# Nanobody design against a Streptomyces helix-turn-helix domain-containing protein

Target sequence: MPLRTNGGAVRERRLLKGLTIAEFARHAEYSANHVSQIELGHENGGLGFLRAAAEILDCSIEDITEGVVPRRSPSEASTASASTDAA

Starting nanobody, numbered sequentially along the chain: QVQLQESGGGLVQAGGSLRLTCALSERTGILKQMGWFRQPPGKEREFVASLKLSDGTTHYTDSVKGRFTISRDNAENTLYLQMNSLKTEDTAVYYCAAGLRAPGNSPSSYGYWGQGTQVTVSS

A model of the two together, with the target as the first chain:
């Protein structure tokens, strides 16, 4: 199953860190427009984006990947939902 | 937004010392690394020193090793560059930089920059 970026999770975590799209994009080495489209769900971020975002946001790739089954509290990240690193 | 302001530059004789100071705004808790870069006249900006904030690991470019020391104060809102045994080759605009990732010594690894402070070393 291909990895798909959870744009909403990225946006939520970015806002909790107090980062603008411009700040975040600059450090992820993506354009601000590209990040905006990923957060809106209009584009998918590849594995490179997910790795950069996880580092900037202090989270796991699983926390910002779609296909996670969040049956539990937000404090629990499922390691099973990130089954492949291919983008 | 993270803001950086350098101070402490000036004119100094070769063999002398200067200490550069970089004042950081609030929000320093998101930073992963800080560093100093310099731009000599007519040259591209080059790496001088870096400090990894999680464990204090430092790196220096070879030409300044043993003469320059990067450090951060107890409050962690100020970054320093102590420059000893200065040479005319150290003449440059010095920039403080900070980043949200710790990927290396390239300027592209840093997303926050100060305005720069001129250091001129006369013989």
């Amino acid at each position: 199953m291909p990895l798909r970026t959870n744009g909403g999770a990225v946006r939520e975590r970015r806002l909790l860190k107090g980062l603008t799209i411009a700040e975040f994009a600059r450090h992820a080495e993506y354009s601000a427009n590209h990040v905006s489209q990923i957060e809106l769900g209009h584009e998918n971020g590849g594995l490179g984006f997910l790795r950069a975002a996880a580092e900037i946001l202090d989270c796991s790739i699983e926390d910002i990947t779609e296909g996670v089954v969040p049956r539990r509290s937000p404090s629990e990240a499922s390691t099973a939902s990130a089954s492949t690193d291919a983008a | 937004q993270v803001q950086l302001q350098e101070s402490g530059g000036g004119l100094v004789q070769a063999g002398g010392s200067l200490r550069l100071t970089c004042a950081l705004s609030e929000r320093t808790g998101i930073l992963k690394q800080m560093g100093w870069f310099r731009q000599p006249p007519g040259k591209e900006r080059e790496f001088v020193a870096s400090l990894k904030l999680s464990d204090g690991t430092t790196h220096y470019t070879d030409s300044v090793k043993g003469r320059f020391t990067i450090s951060r104060d107890n409050a962690e809102n100020t970054l320093y560059l102590q420059m000893n045994s200065l040479k005319t080759e150290d003449t440059a605009v010095y920039y403080c930089a900070a980043g949200l990732r710790a990927p290396g010594n390239s300027p592209s690894s840093y997303g926050y920059w100060g305005q720069g402070t001129q250091v001129t070393v006369s013989s």

None of these binders has been made or assayed; all structures and binding effects are predictions.

## 1. G99T+S106R

Once G99T+S106R is introduced into CDR3, the nanobody becomes a tighter binder in the prediction. S106 has no lasting contact with the target, whereas R106 forms a salt bridge with the target's loop residue E29. T99, like the glycine before it, only grazes target H27. The new charge pair is the likelier source of the gain, though neither mutation is tried alone. This mutant becomes the baseline, the design on which further mutations are made and judged.

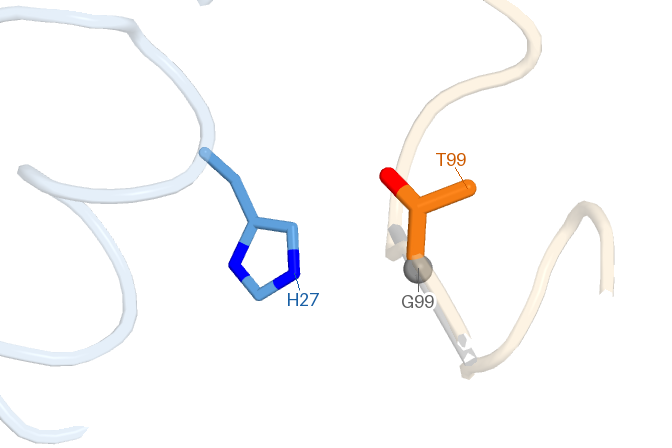
G99T beside target H27, with the old side chain in gray, the new one in orange and target residues in blue. Each close-up shows one of several predicted models, with close polar atoms joined by dashes; the discussion ignores those that don't recur across predictions.

## 2. S109K+Y112R

Benchmarked against the baseline, S109K+Y112R ranks far lower for predicted binding. In the baseline's CDR3, Y112 hydrogen-bonds to target E23 and rests against E23 and H27, while S109 only brushes H27 and E29. The mutant has no reliable placement on the target. Arginine could in principle pair with E23, but it lacks the aromatic ring, which may be the more serious loss. Both mutations are dropped.

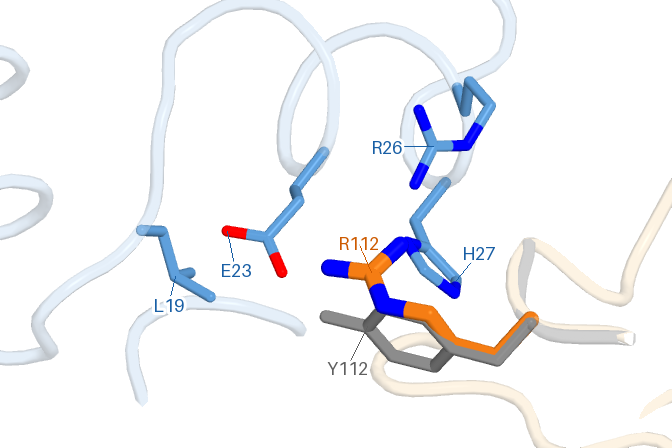
Y112R overlaid on the baseline pose, with target L19, E23, R26 and H27.

## 3. R101N+Y112H

With R101N+Y112H, the nanobody is expected to hold the target far more loosely. Its R101, in CDR3, hydrogen-bonds to the backbone of target H27, forms salt bridges with E29 and E55, and lies against A52, E55 and I56. Asparagine has neither that reach nor that charge, and histidine at 112 is shorter than the tyrosine that reaches target E23. No dependable complex emerges, and either change could be responsible. The baseline stays.

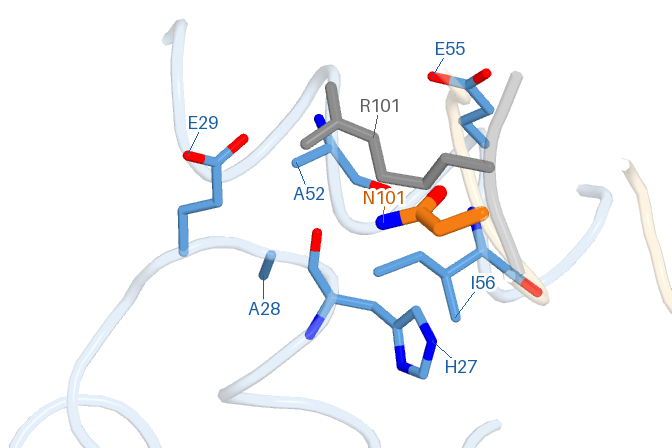
R101N superimposed on the baseline pose, among target H27, A28, E29, A52, E55 and I56.

## 4. K32R+Y110N

The computed affinity of K32R+Y110N appears far lower than the baseline's. The binder's K32, in CDR1, pairs with target D58 and hydrogen-bonds to the E55 backbone; Y110, in CDR3, hardly meets target H27. The mutant's binding mode is uncertain. Arginine keeps the charge but may fit poorly, or Y110 may support the loop's shape, which its target contacts would not reveal. Neither mutation is kept.

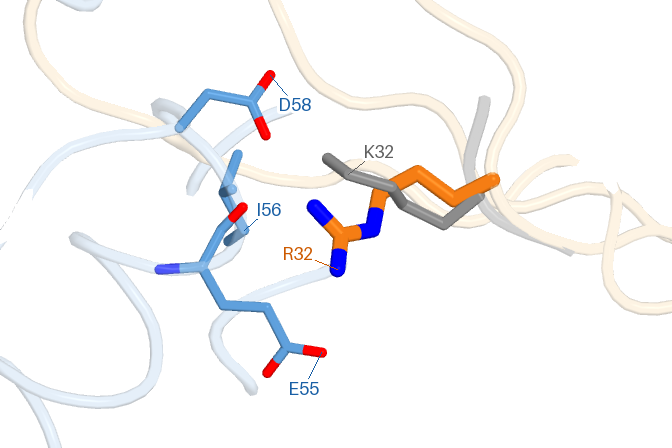
K32R laid onto the baseline pose, near target E55, I56 and D58.

## 5. R27K+L100K

According to the structural model, R27K+L100K sharply decreases binding. The binder's L100, in CDR3, sits against target L19, H27 and I56, with a backbone hydrogen bond to H27. Its R27, in CDR1, bonds to the backbone of target G18 and pairs with E23. The mutant cannot be placed with confidence. Lysine at 100 would bring a charge into a largely nonpolar patch, a plausible cause, while lysine at 27 offers fewer hydrogen-bond donors than arginine. The pair is discarded.

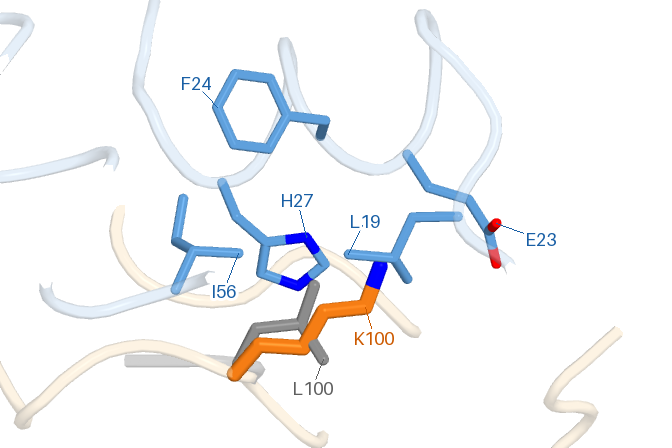
L100K overlaid on the baseline pose, with target L19, E23, F24, H27 and I56.

## 6. T57I+P103S

Once T57I+P103S is introduced, the nanobody becomes a tighter binder in the model. In CDR3, P103 makes no persistent contact, but S103 hydrogen-bonds to target E55 through both backbone and side chain. Replacing proline frees a backbone NH and adds a hydroxyl, both suitable partners for glutamate. Position 57, in CDR2, stays clear of the target with either residue.

Elsewhere, the binder's T99 gains a hydrogen bond to target H27, R101 settles against H27 and S108 against E29, while K32 loses its bond to the E55 backbone. This suggests that CDR3 reseats slightly. Both mutations enter the baseline.

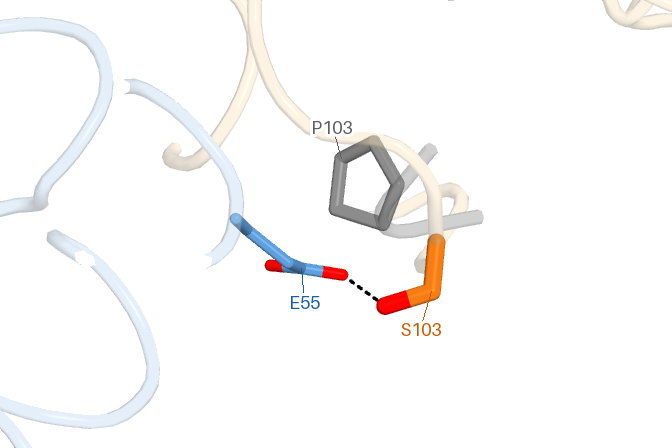
P103S next to target E55.

## 7. A102N+G111N

Set against the baseline, A102N+G111N ranks far lower for predicted binding. Both sites lie in CDR3: A102 only skims target E55, while the backbone of G111 hydrogen-bonds to R26 and H27 on a target helix. The mutant finds no convincing pose. Glycine may allow a close approach that a side chain would obstruct, although N102 could also contribute. The baseline is unchanged.

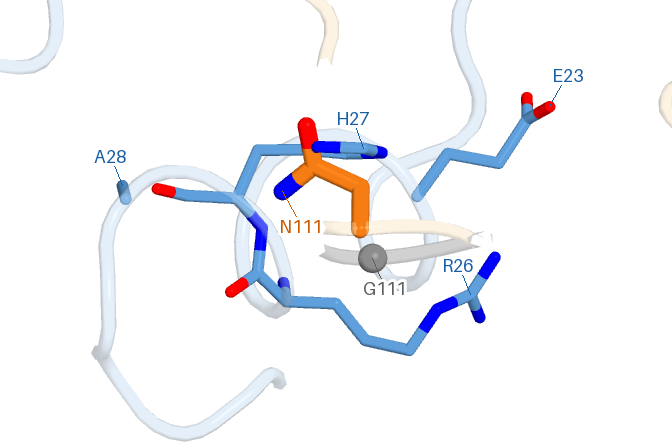
G111N superimposed on the baseline pose, with target E23, R26, H27 and A28.

## 8. R101K+S108H

As for R101K+S108H, it is predicted to bind more loosely than the baseline. K101 keeps the salt bridge to target E29, bonds to the H27 backbone and touches E55, but gives up arginine's bridge to E55 and its packing against H27, A52 and I56. Nearby in CDR3, S108 hydrogen-bonds to target E29, whereas H108 only brushes R26 and E29.

The binder's T99 and S103 also lose hydrogen bonds, to target H27 and E55 respectively, though K32 regains the E55 backbone. Charge alone seems insufficient at 101, where arginine's broad tip can span both glutamates. The mutant is set aside.

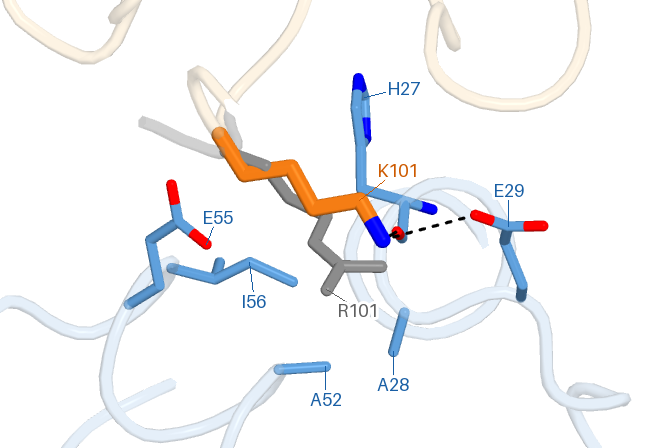
R101K among target H27, A28, E29, A52, E55 and I56.

## 9. S103R+S108G

The modelled affinity of S103R+S108G comes out lower than the baseline's. R103 trades serine's hydrogen bonds to target E55 for a salt bridge with E29. G108 has no hydroxyl to offer E29 and scarcely touches it. The binder's T99 and R101 also lose their hydrogen bond and packing, respectively, at target H27. Another charge at the already engaged E29 apparently does not repay these losses, and both serines stay.

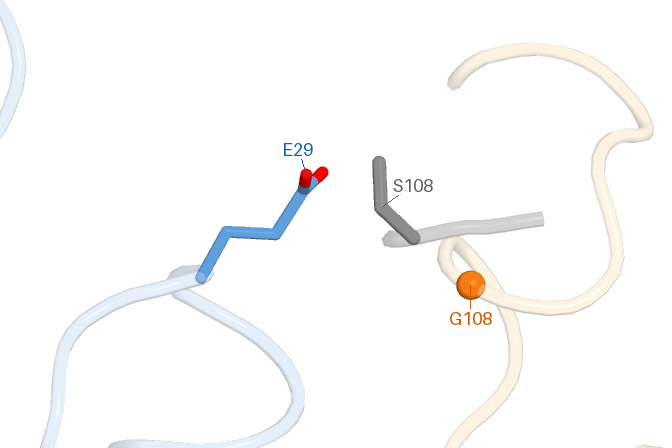
S108G beside target E29.

## 10. T99I+A102V

According to the model, T99I+A102V greatly decreases binding. Isoleucine removes the hydroxyl with which the binder's T99 can hydrogen-bond to target H27, and valine puts a branched, nonpolar group where A102 lightly meets target E55. No trustworthy pose remains to inspect. Greasy side chains may suit these polar neighbors poorly, but the two effects cannot be separated. Neither is carried forward.

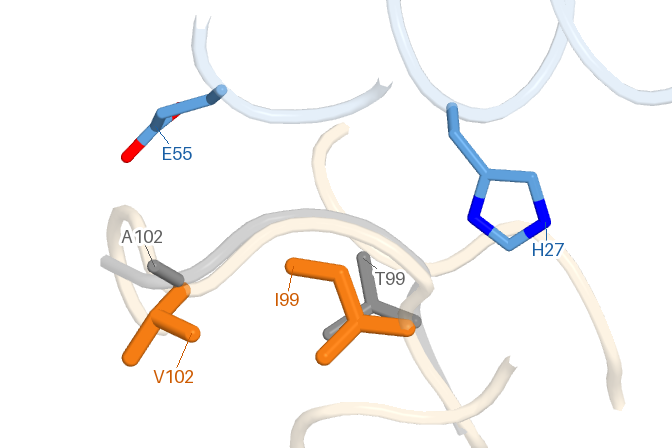
A102V and T99I laid onto the baseline pose, with target H27 and E55.

## 11. A102I+S103T

Once A102I+S103T is introduced, the nanobody is predicted to be a weaker binder. I102 gains a backbone hydrogen bond to target E55, but T103, despite its hydroxyl, loses serine's hold on that residue. The binder's T99 and the L100 backbone also stop bonding to target H27, and S108 no longer packs against E29. Adjacent branched residues may shift the loop. Since isoleucine still allows a pose, bulk at 102 alone is unlikely to explain mutants 7 and 10. The baseline stands.

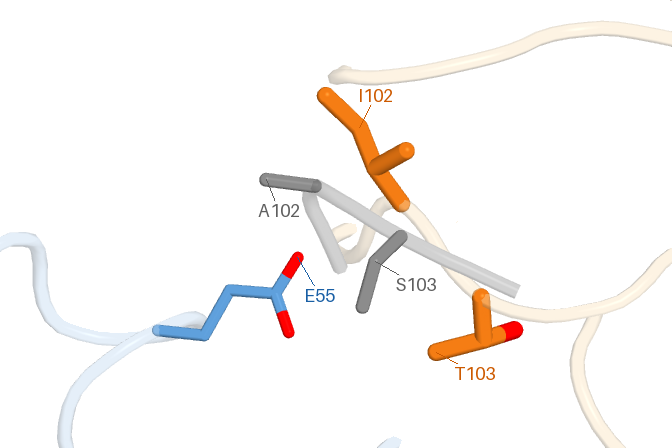
A102I and S103T near target E55.

## 12. L100W+R106L

Benchmarked against the baseline, L100W+R106L ranks far lower in computed binding. Tryptophan is much larger than the leucine that fits against target L19, H27 and I56, and leucine at 106 cannot keep the salt bridge to target E29. The model gives no firm binding mode. Crowding at 100 is a reasonable suspect, since earlier designs dock without R106. Both mutations are dropped.

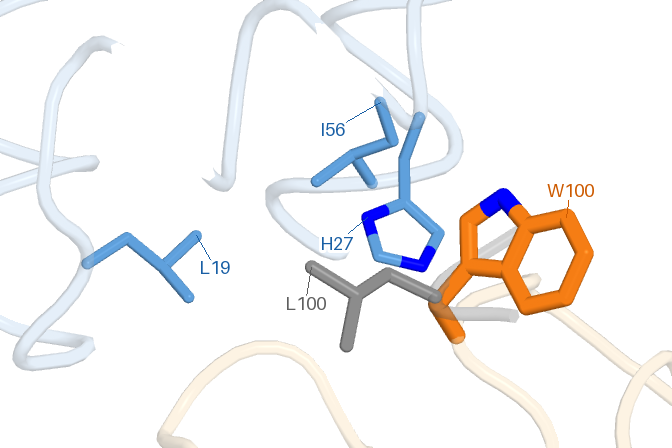
L100W with target L19, H27 and I56.

## 13. L100K+Y110F

Carrying L100K+Y110F, the nanobody is expected to bind far more loosely. Y110F removes only a hydroxyl from a residue with marginal contact to target H27, while L100K again puts a charge where leucine meets target L19, H27 and I56. As in mutant 5, the placement is unreliable. The same result with a different partner points toward L100K, without clearing Y110F. The baseline is retained.

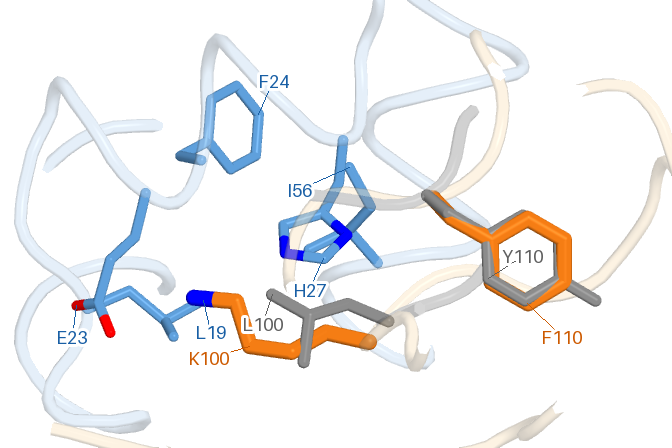
L100K and Y110F overlaid on the baseline pose, with target L19, E23, F24, H27 and I56.

## 14. A102S+S109R

The predicted affinity of A102S+S109R appears higher than the baseline's. Where A102 only skims target E55, S102 packs against it and hydrogen-bonds through backbone and side chain. R109 turns a glancing contact into packing and a salt bridge with target E29. The binder's K32 regains its bond to the E55 backbone, while S103 gives up its side-chain bond to E55.

A small hydroxyl and a positive charge both suit these acidic partners, so either may drive the gain. The result also hints that Y112R, more than a positive charge at 109, hurt mutant 2. Both mutations join the baseline.

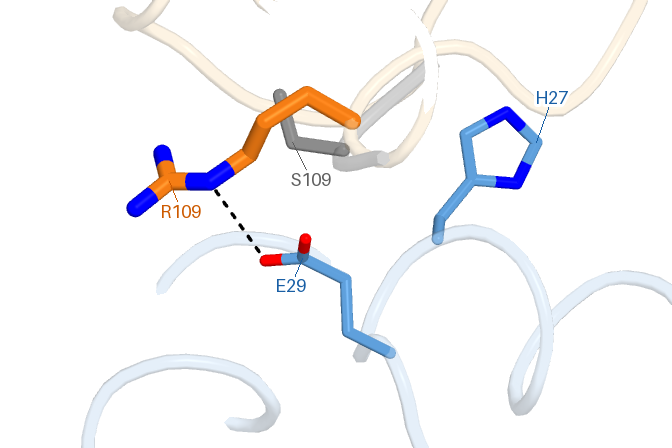
S109R beside target H27 and E29.

## 15. I30R+A98W

According to the structural model, I30R+A98W strongly decreases binding. In CDR1, R30 packs against target K17 and L19, which I30 only brushes. At the base of CDR3, W98 is as marginal to target H27 as alanine is. These contacts do not explain the drop. Repulsion between R30 and target K17, or tryptophan straining the loop base, are possibilities. The mutant is not kept.

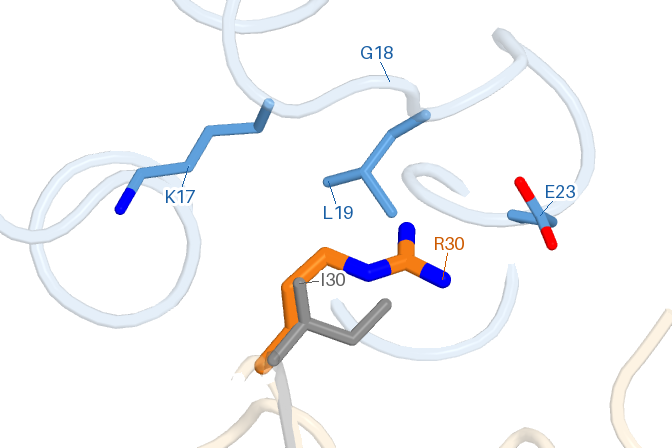
I30R near target K17, G18, L19 and E23.

## 16. R27Q+R101L

Once R27Q+R101L is introduced, the nanobody becomes a far weaker binder in the prediction. Q27 loses arginine's hold on the target's G18 backbone and E23. L101 still rests against target H27, E55 and I56, but loses A52, the bond to the H27 backbone and the salt bridges to E29 and E55.

The binder's R109 picks up a bridge to target E55, yet R106 loses its bridge to E29, S108 its hydrogen bond there, and S102 its packing on E55. Nonpolar contact seems a poor substitute for this charged network. Both arginines stay.

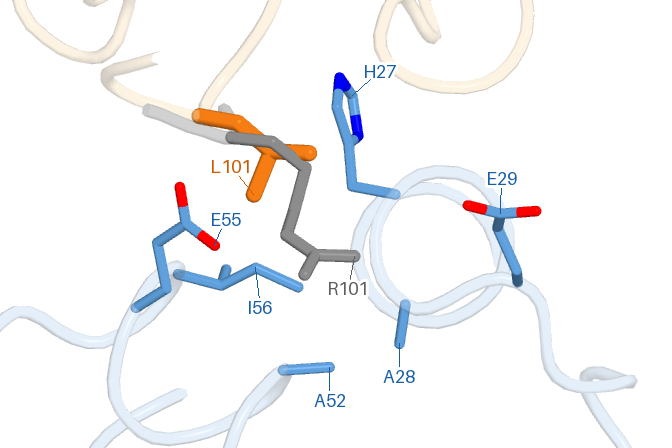
R101L among target H27, A28, E29, A52, E55 and I56.

## 17. I30V+Y112S

Compared with the baseline, I30V+Y112S ranks lower for predicted binding. V30, like isoleucine, only grazes target K17 and L19. S112 keeps a hydroxyl but loses tyrosine's hydrogen bond and packing at target E23, and hardly reaches H27. The binder's S102 also loses its side-chain bond to target E55. The missing ring and reach at 112 are the likelier cause, consistent with mutants 2 and 3. The baseline stays.

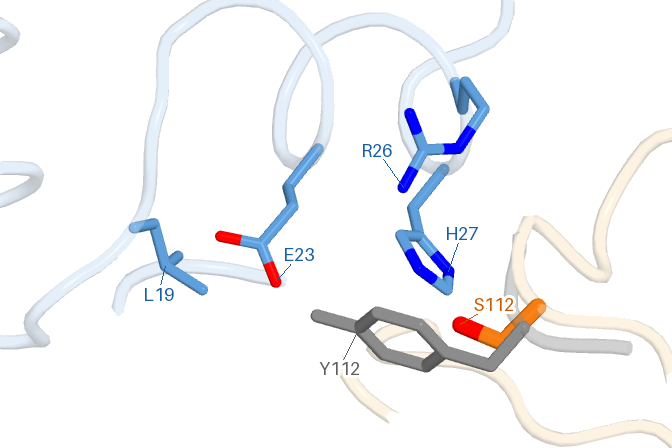
Y112S with target L19, E23, R26 and H27.

## 18. L100F+S102D

As for L100F+S102D, it is predicted to bind far more loosely than the baseline. Phenylalanine brings a rigid ring to leucine's place against target L19, H27 and I56. Aspartate replaces the serine that bonds to target E55 with a charge likely to repel it. No credible pose results, and either mutation could account for that. Both are discarded.

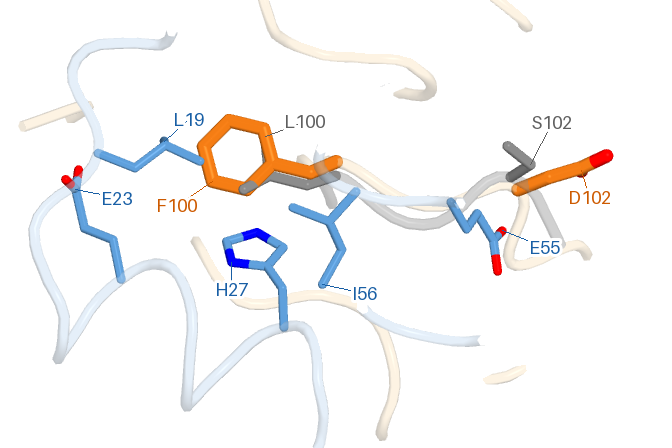
L100F and S102D with target L19, E23, H27, E55 and I56.

## The best design and what the target wants

Mutant 14 is the best overall, with a confidently modelled interface and far better predicted binding than the starting nanobody. It carries T57I+G99T+A102S+P103S+S106R+S109R.

Final sequence: QVQLQESGGGLVQAGGSLRLTCALSERTGILKQMGWFRQPPGKEREFVASLKLSDGITHYTDSVKGRFTISRDNAENTLYLQMNSLKTEDTAVYYCAATLRSSGNRPSRYGYWGQGTQVTVSS

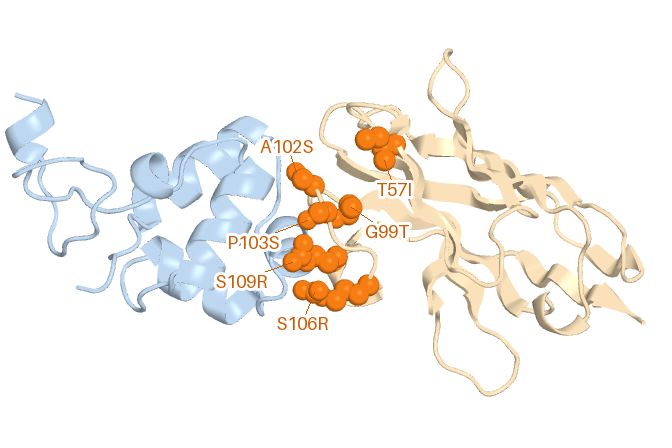
The whole final complex, with the target in pale blue, the binder in pale orange and side chains that differ from the start as orange spheres.

The predictions favor an interface led by CDR3 and centered on target H27. The binder's L100 supplies a medium-sized aliphatic side chain for target L19, H27 and I56. R101 combines packing with salt bridges to target E29 and E55. G111 brings its backbone up to target R26 and H27, and Y112 offers a ring and hydroxyl to E23 and H27. From CDR1, R27 holds target G18 and E23, while K32 holds D58 and the E55 backbone.

Around this core, the predictions favor complementing the target's glutamates: serine at binder position 102 for E55, and arginines at 106 and 109 with serine at 108 for E29. I57, T99 and S103 come from improved mutants but are not among the final design's main contacts.

The predictions disfavor lysine or aromatic residues at 100, replacing R101, G111 or Y112, an acid facing target E55, and losing the binder's R27. Even conservative swaps between lysine and arginine appear in mutants with weaker predicted binding. Because every mutant changes two positions, each single-residue preference remains an inference.